# Changing a minibinder against an Actinomycetota anti-sigma factor antagonist

Target, an anti-sigma factor antagonist from Actinomycetota (possibly a single domain): MRTDLRIEVVRRGAEIEVAGRLDGRNAPVARAVLHSTIDEGEGDVLVHLGGLDIWDASGLGVIVGAHRRAQQAGRRLVLTEVPPRQLRLLRATRLHRVLTVEPLAAAS

Starting binder: MDEDDYLYLVYELFESEAFKEFFREIKERKDNGEEITKDAILKILAKNNGDGSSKLRLFLSVVLDDDDDDDDDLEFLLFFFIFN

This is the structural model for those sequences.
Amino acid sequence: MRTDLRIEVVRRGAEIEVAGRLDGRNAPVARAVLHSTIDEGEGDVLVHLGGLDIWDASGLGVIVGAHRRAQQAGRRLVLTEVPPRQLRLLRATRLHRVLTVEPLAAAS
Amino acid sequence: MDEDDYLYLVYELFESEAFKEFFREIKERKDNGEEITKDAILKILAKNNGDGSSKLRLFLSVVLDDDDDDDDDLEFLLFFFIFN
């Protein structure tokens, strides 16, 4: 079964929704959209991950790279609605200590 | 190591050949029935002192030595990088 990456710009330069499978095949597209949004705005950049499956190291690298790009632009990348499995991945890699992750409301 | 240095480290590491080769070796050992412990990982890293392995060693030292709290995190991490 194919799982397409879906990216929706909710607020230009400020808020993006990323869902589906993020992997090495679509990492360049995801990186380009994230970096463009980060470069276009000010303040916090909200990235909603509620439907995201970070599939491999390349996918995880996109998230890390977006954080770095935001820092370079003087902005803060804020990850919201992070699903339990992706949160587990961030903890296992200790990236939860570095990335800004807002708590998800009590989930099912 | 501060948080910005760690971000830069992992940003470069996850696509590196040293990273891929390390997890390929771990997969081979698991396929042969070996249990992969922190000690086994440290021994593998001690053998691989090339330039390409220094970032890998720093990354694993953060993951393995920091707080030493949950073996489930190590198992999850190995599964993620071995099979994906």
């Amino acid at each position: 079964m194919r799982t397409d990456l879906r990216i929706e710009v909710v607020r230009r330069g400020a808020e993006i929704e990323v869902a589906g499978r993020l992997d090495g095949r679509n990492a360049p597209v995801a990186r380009a959209v994230l970096h463009s949004t980060i470069d276009e705005g000010e303040g916090d950049v909200l990235v909603h991950l509620g439907g995201l499956d970070i599939w491999d190291a390349s996918g995880l690298g996109v998230i890390v790279g977006a954080h770095r790009r935001a820092q370079q632009a003087g902005r803060r990348l804020v990850l919201t609605e992070v699903p339990p499995r992706q949160l587990r991945l961030l903890r296992a890699t200790r990236l939860h200590r570095v990335l800004t992750v807002e708590p998800l409301a009590a989930a099912s | 190591m501060d948080e910005d240095d760690y971000l830069y480290l992992v940003y470069e590491l996850f696509e590196s050949e040293a990273f891929k080769e390390f997890f390929r070796e771990i997969k081979e050992r698991k396929d042969n029935g070996e249990e992969i412990t922190k000690d086994a990982i440290l021994k593998i890293l001690a053998k691989n002192n090339g330039d390409g392995s220094s970032k890998l060693r720093l990354f694993l030292s953060v993951v393995l030595d920091d707080d030493d709290d949950d073996d489930d995190d190590l198992e999850f991490l190995l599964f993620f990088f071995i099979f994906n």

All structures and binding outcomes here were computed, and none was measured.

## V10->T

From what the model said, V10->T likely had no effect on binding compared with the reference (the best design so far, here the starting binder). In binder helix 1, valine had rested against target V64 and L95. The similarly sized but more polar threonine kept only L95. Binder L7 picked up V64 and binder F14 reached L95, which may have compensated. The change was not kept.

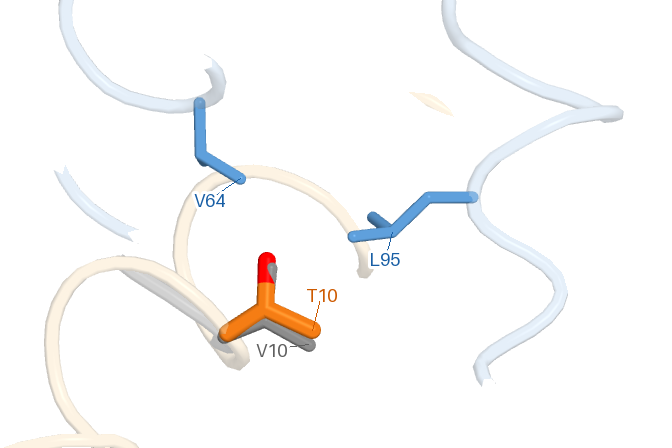
V10->T near target V64 and L95, with the old side chain gray, the new one orange and target residues blue. Throughout, dashed lines are the polar contacts of just the one model drawn; some don't hold up in repeat predictions, and the text doesn't count them.

## L7->A

Carrying L7->A, the binder was predicted to be a stronger one than the reference. This helix 1 leucine had lain against target H67, R68 and V98, whereas alanine touched only R68, and binder E3 gained contact with target R97. Perhaps leucine was too bulky for this partly polar spot, and a small, helix-friendly residue let the helix settle better. This design became the reference.

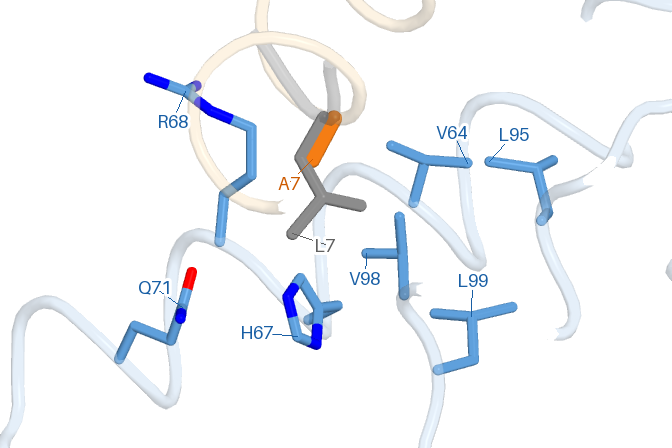
L7->A among target V64, H67, R68, Q71, L95, V98 and L99.

## V63->A

The modelled complex with the binder bearing V63->A was likely looser than with the reference. In binder helix 4, position 63 kept its backbone hydrogen bond to target R94, but alanine no longer reached target T93. Losing that small nonpolar contact was a plausible cause, and valine stayed.

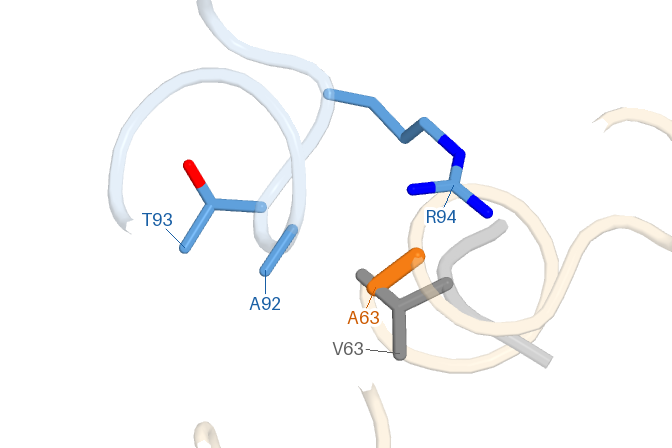
V63->A beside target A92, T93 and R94.

## D4->Q

When D4->Q was applied, predicted binding persisted about unchanged. Near the start of binder helix 1, aspartate had hydrogen-bonded to target Q71. The longer glutamine bonded to target H67 instead while leaning on Q71. It looked like an even trade, and the reference stood.

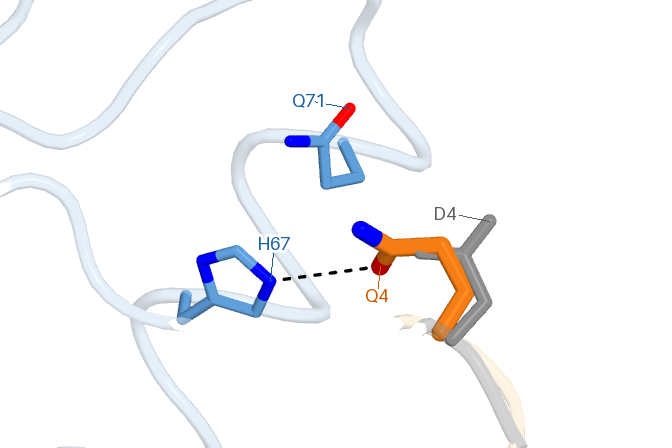
D4->Q with target H67 and Q71.

## F76->E/N84->Q

Against the target, the F76->E/N84->Q form was predicted to perform on a par with the reference. In binder helix 5, F76 had covered target R88, L89 and A92, and glutamate kept R88 and A92. At the binder's C-terminus, glutamine still touched target D56 but gave up asparagine's contact and backbone hydrogen bond with target W55.

Binder D72 and D73 also lost their polar links to target R88, and binder E3 left target R97. A negative charge near the arginines may have offset these losses. Neither change was kept.

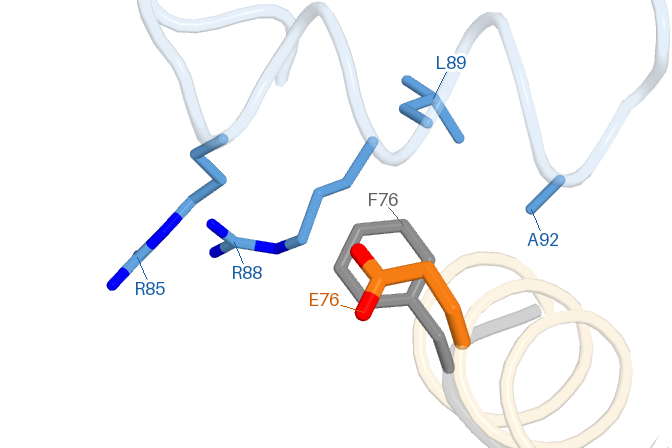
F76->E facing target R85, R88, L89 and A92.

## V62->Q

Following V62->Q, computed binding was essentially unaltered. The helix 4 valine had sat against target R94, while glutamine only grazed R94 and R97, and binder E3 lost its contact with R97. The valine contact apparently mattered little, and the reference stayed.

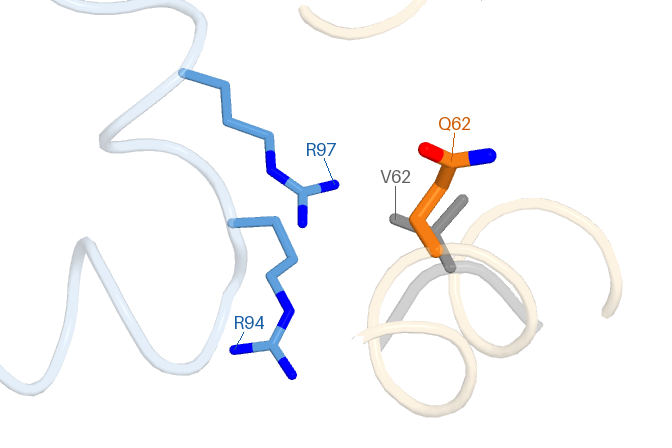
V62->Q next to target R94 and R97.

## L77->Y

According to the model, L77->Y likely diminished binding. Leucine in binder helix 5 had fitted against target A92 and T93, but tyrosine merely brushed A92. Helix 1 suffered too, with binder Y6, V10 and Y11 losing target V98, V64 and R68, respectively. The large, rigid ring probably did not fit and shifted the binder. Leucine was retained.

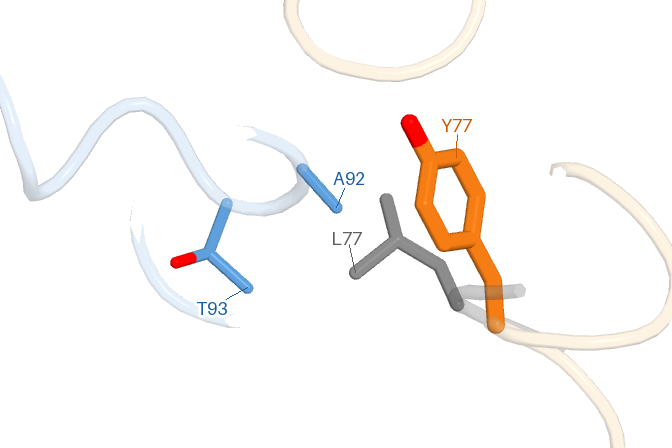
L77->Y by target A92 and T93.

## D4->N

With D4->N, the binder was probably no different in predicted strength from the reference. Asparagine preserved the hydrogen bond to target Q71, although binder V10 lost target V64 and binder V63 lost target T93. Together with the glutamine result, this suggested that position 4 did not need its charge. The change was dropped.

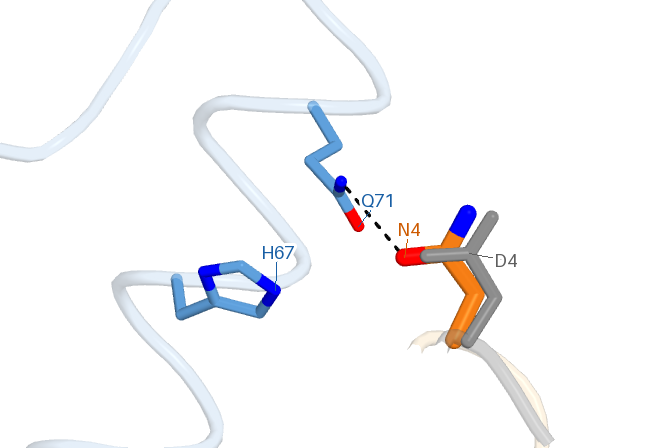
D4->N alongside target H67 and Q71.

## N84->Q

The complex formed with the N84->Q binder was computed to be about as tight as the reference complex. The terminal asparagine had touched target W55 and D56 and hydrogen-bonded to the W55 backbone, whereas glutamine moved over to target A57. Chain ends are often mobile, which could explain the indifference. The reference stood.

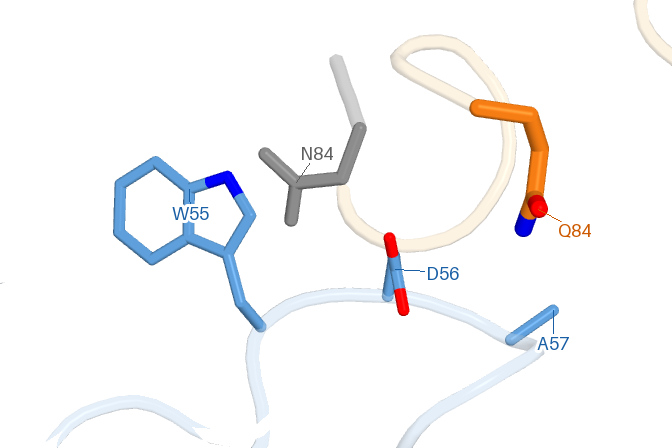
N84->Q near target W55, D56 and A57.

## F83->R

Once F83->R was applied, the modelled interaction strengthened. The phenylalanine at the end of binder helix 5 had made no lasting contact with the target, but arginine lay against target W55. Arginine's flat, charged tip often pairs well with a tryptophan ring, and the gain seemingly outweighed sitting near the like-charged target R85. This design became the reference.

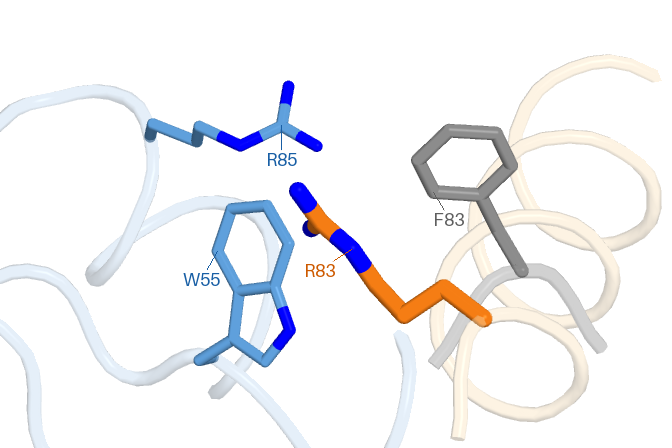
F83->R with target W55 and R85.

## D68->E

The D68->E form was expected to bind on a par with the reference. Position 68 lay in the binder's acidic loop, and neither side chain held a contact with the target. A slightly longer acid presumably had little to alter, and it was not adopted.

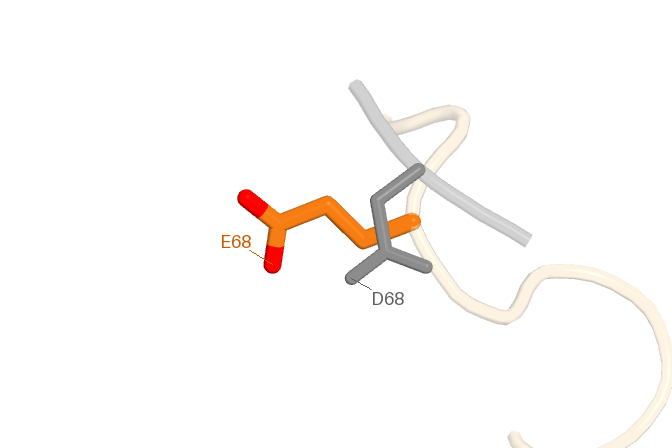
D68->E, with no target residue close enough to be drawn.

## F76->A

After F76->A, predicted binding was reduced. The ring had spanned target R88, L89 and A92, while alanine scarcely reached R88. Binder D72 also lost its backbone hydrogen bond to R88, though binder E15 gained a hydrogen bond to target S58. Unlike glutamate, alanine offered neither reach nor charge, which may be why it fell short. F76 stayed.

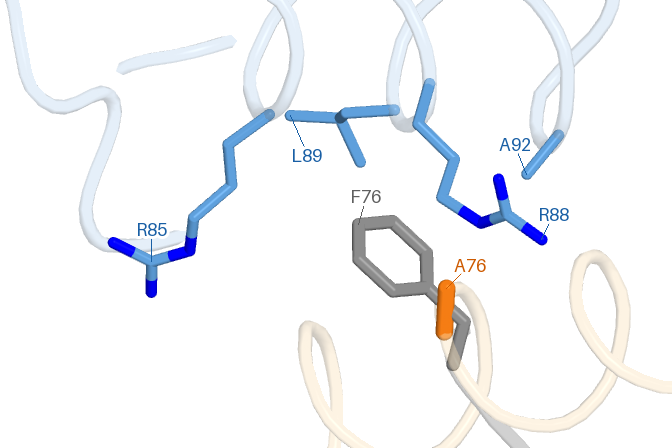
F76->A opposite target R85, R88, L89 and A92.

## E15->K/F81->D

Going by the model, E15->K/F81->D likely diminished binding by a large margin. In binder helix 1, E15 had lightly touched target S58, and lysine just skimmed target A57. In helix 5, F81 had rested on target A57 and T93, and aspartate held neither. Other contacts shuffled, with binder F14 and F59 reaching target T93 and binder Y11 moving from target G65 to G61.

A charge in a largely nonpolar spot could have been costly, as could adding lysine opposite an arginine-rich target. The two effects could not be separated, and both changes were discarded.

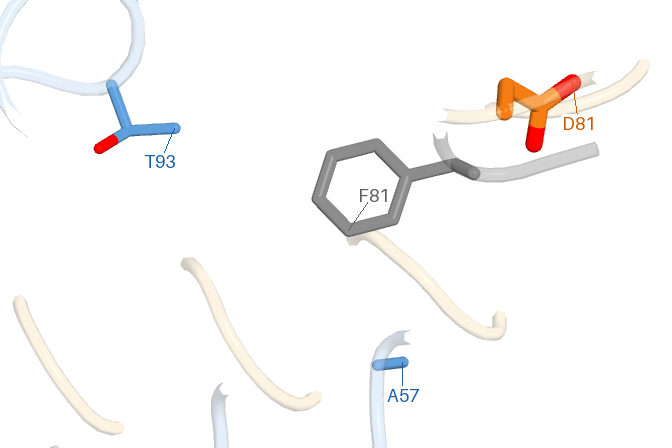
F81->D near target A57 and T93.

## V10->T/D51->E

Carrying V10->T/D51->E, the binder was predicted to bind more strongly than the reference. As before, threonine kept target L95 and let go of V64, while binder loop position 51 stayed off the target with either acid. Binder F14 gained target L95, and binder E15 settled against target S58 with a hydrogen bond.

V10->T alone had been neutral, but in a binder without A7 and R83, so the gain could not be assigned to either change. Both entered the reference.

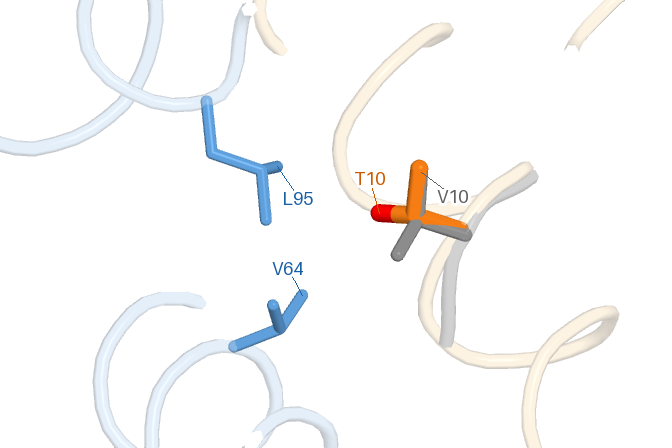
V10->T beside target V64 and L95.

## E3->P/N48->E

The modelled complex bearing E3->P/N48->E was likely no different in tightness from the reference. Binder E3 had touched target R97 and V98, and proline kept only V98. Binder loop position 48 made no stable contact before or after. Proline is usually tolerated in a helix's first turn, which may explain the lack of a penalty. Neither change was kept.

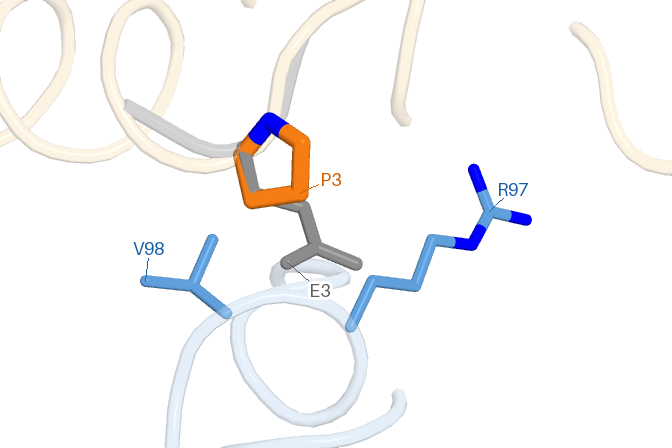
E3->P with target R97 and V98.

## Y8->P/D67->E

When Y8->P/D67->E was applied, predicted binding weakened sharply. Binder Y8 had leaned on target R68, which proline hardly reached, and loop position 67 was not engaging the target with either acid. Binder F14 gained target G61, but the start of helix 1 came loose: E3 lost target R97, D4 its hydrogen bond to target Q71, and A7 target R68.

Proline lacks the backbone NH needed inside a helix, making it the likelier culprit, although it was not tested alone. The reference stood.

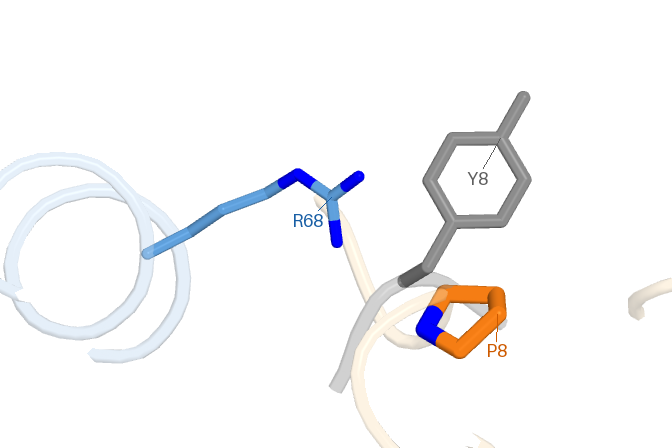
Y8->P next to target R68.

## Y8->A/F81->L

Against the target, the Y8->A/F81->L form was predicted to outperform the reference. Binder A8 only grazed target R68, and L81 gave up phenylalanine's contacts with target A57 and T93. Binder F19 and F80 moved onto A57, while binder F14, E15 and D73 lost side-chain packing with target L95, S58 and A92, respectively.

The contacts did not clearly explain the gain, and neither change could be credited alone. Still, both rings proved dispensable. Alanine supports a helix and leucine stays nonpolar, which may have set them apart from the earlier proline and aspartate. Both changes were carried forward.

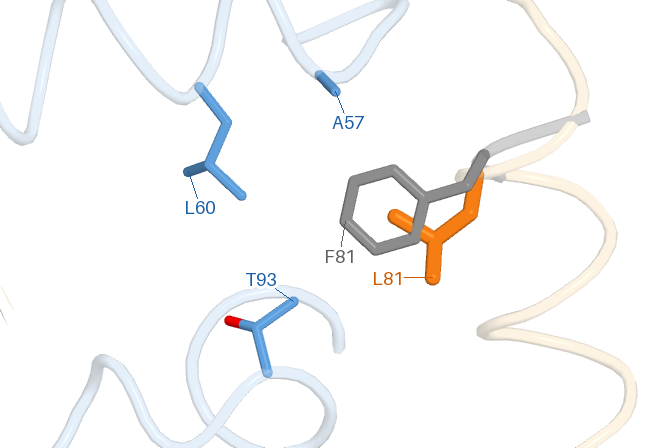
F81->L near target A57, L60 and T93.

## F76->V

Following F76->V, modelled binding was reduced. Phenylalanine now stretched across target R85, R88, L89 and A92, and valine kept only A92. Binder D73 switched its salt bridge from target R88 to R94 and touched A92, while binder L77 gained target T93. Being nonpolar was apparently not enough, since both short residues at 76 fell behind while the longer glutamate had held level. F76 was retained.

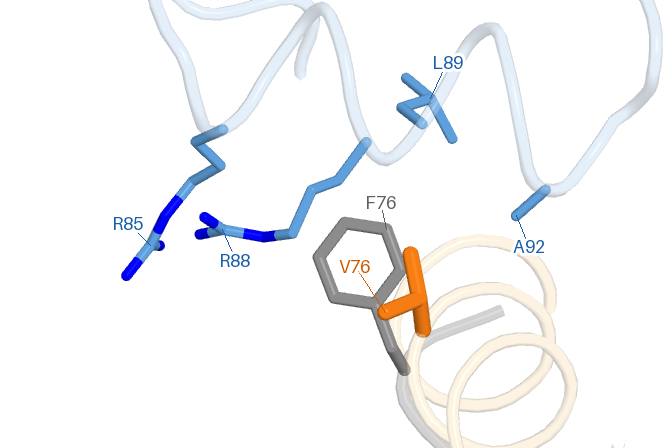
F76->V facing target R85, R88, L89 and A92.

## D68->E

From what the model said, D68->E likely had no effect on binding in this reference either. This time glutamate formed a salt bridge with target R97, where aspartate had been unengaged, and binder R83 no longer sat near target R85. Exposed salt bridges from flexible loops often add little, which could account for the tie. The change was not kept.

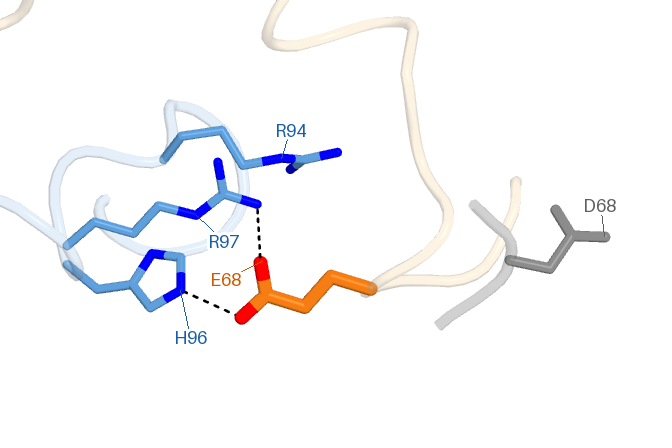
D68->E near target R94, H96 and R97, with the old binder laid onto the new pose.

## The best design and what the target wants

The best design carried L7->A/Y8->A/V10->T/D51->E/F81->L/F83->R. It was predicted to bind far better than the start, with a confidently modelled interface.

Its sequence: MDEDDYAALTYELFESEAFKEFFREIKERKDNGEEITKDAILKILAKNNGEGSSKLRLFLSVVLDDDDDDDDDLEFLLFFLIRN

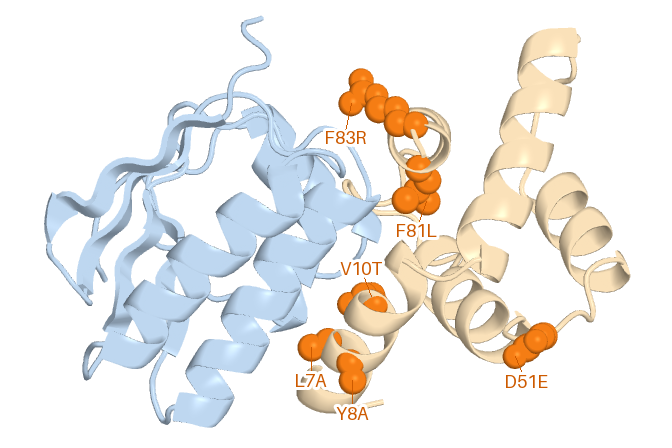
The whole final complex, with the target pale blue, the binder pale orange and side chains that differ from the start as orange spheres.

The predictions favored a long side chain at binder position 76 to reach target R88 and A92, with phenylalanine retained and glutamate tolerated in a paired change. They preferred leucine to tyrosine at 77 against target A92, and valine to alanine at 63 against target T93. Arginine was favored at 83, where it ended up lying on target W55 and hydrogen-bonding to its backbone.

In helix 1, they favored alanine at 7 beside target R68 and accepted any of the polar residues tried at 4 near target Q71. A8, T10, E51 and L81 helped only as parts of pairs. Binder Y6, Y11, F14 and F80 also carried the modelled interface, with F80 covering target I54 to A57, L60 and L89, but their need for an aromatic ring went untested.

The predictions argued against short side chains at 76 and extra bulk at 7 or 77. Less certainly, they disfavored proline inside helix 1 and the pairing of lysine at 15 with aspartate at 81. Lengthening an acid at 68 or swapping the amide at 84 brought no predicted benefit.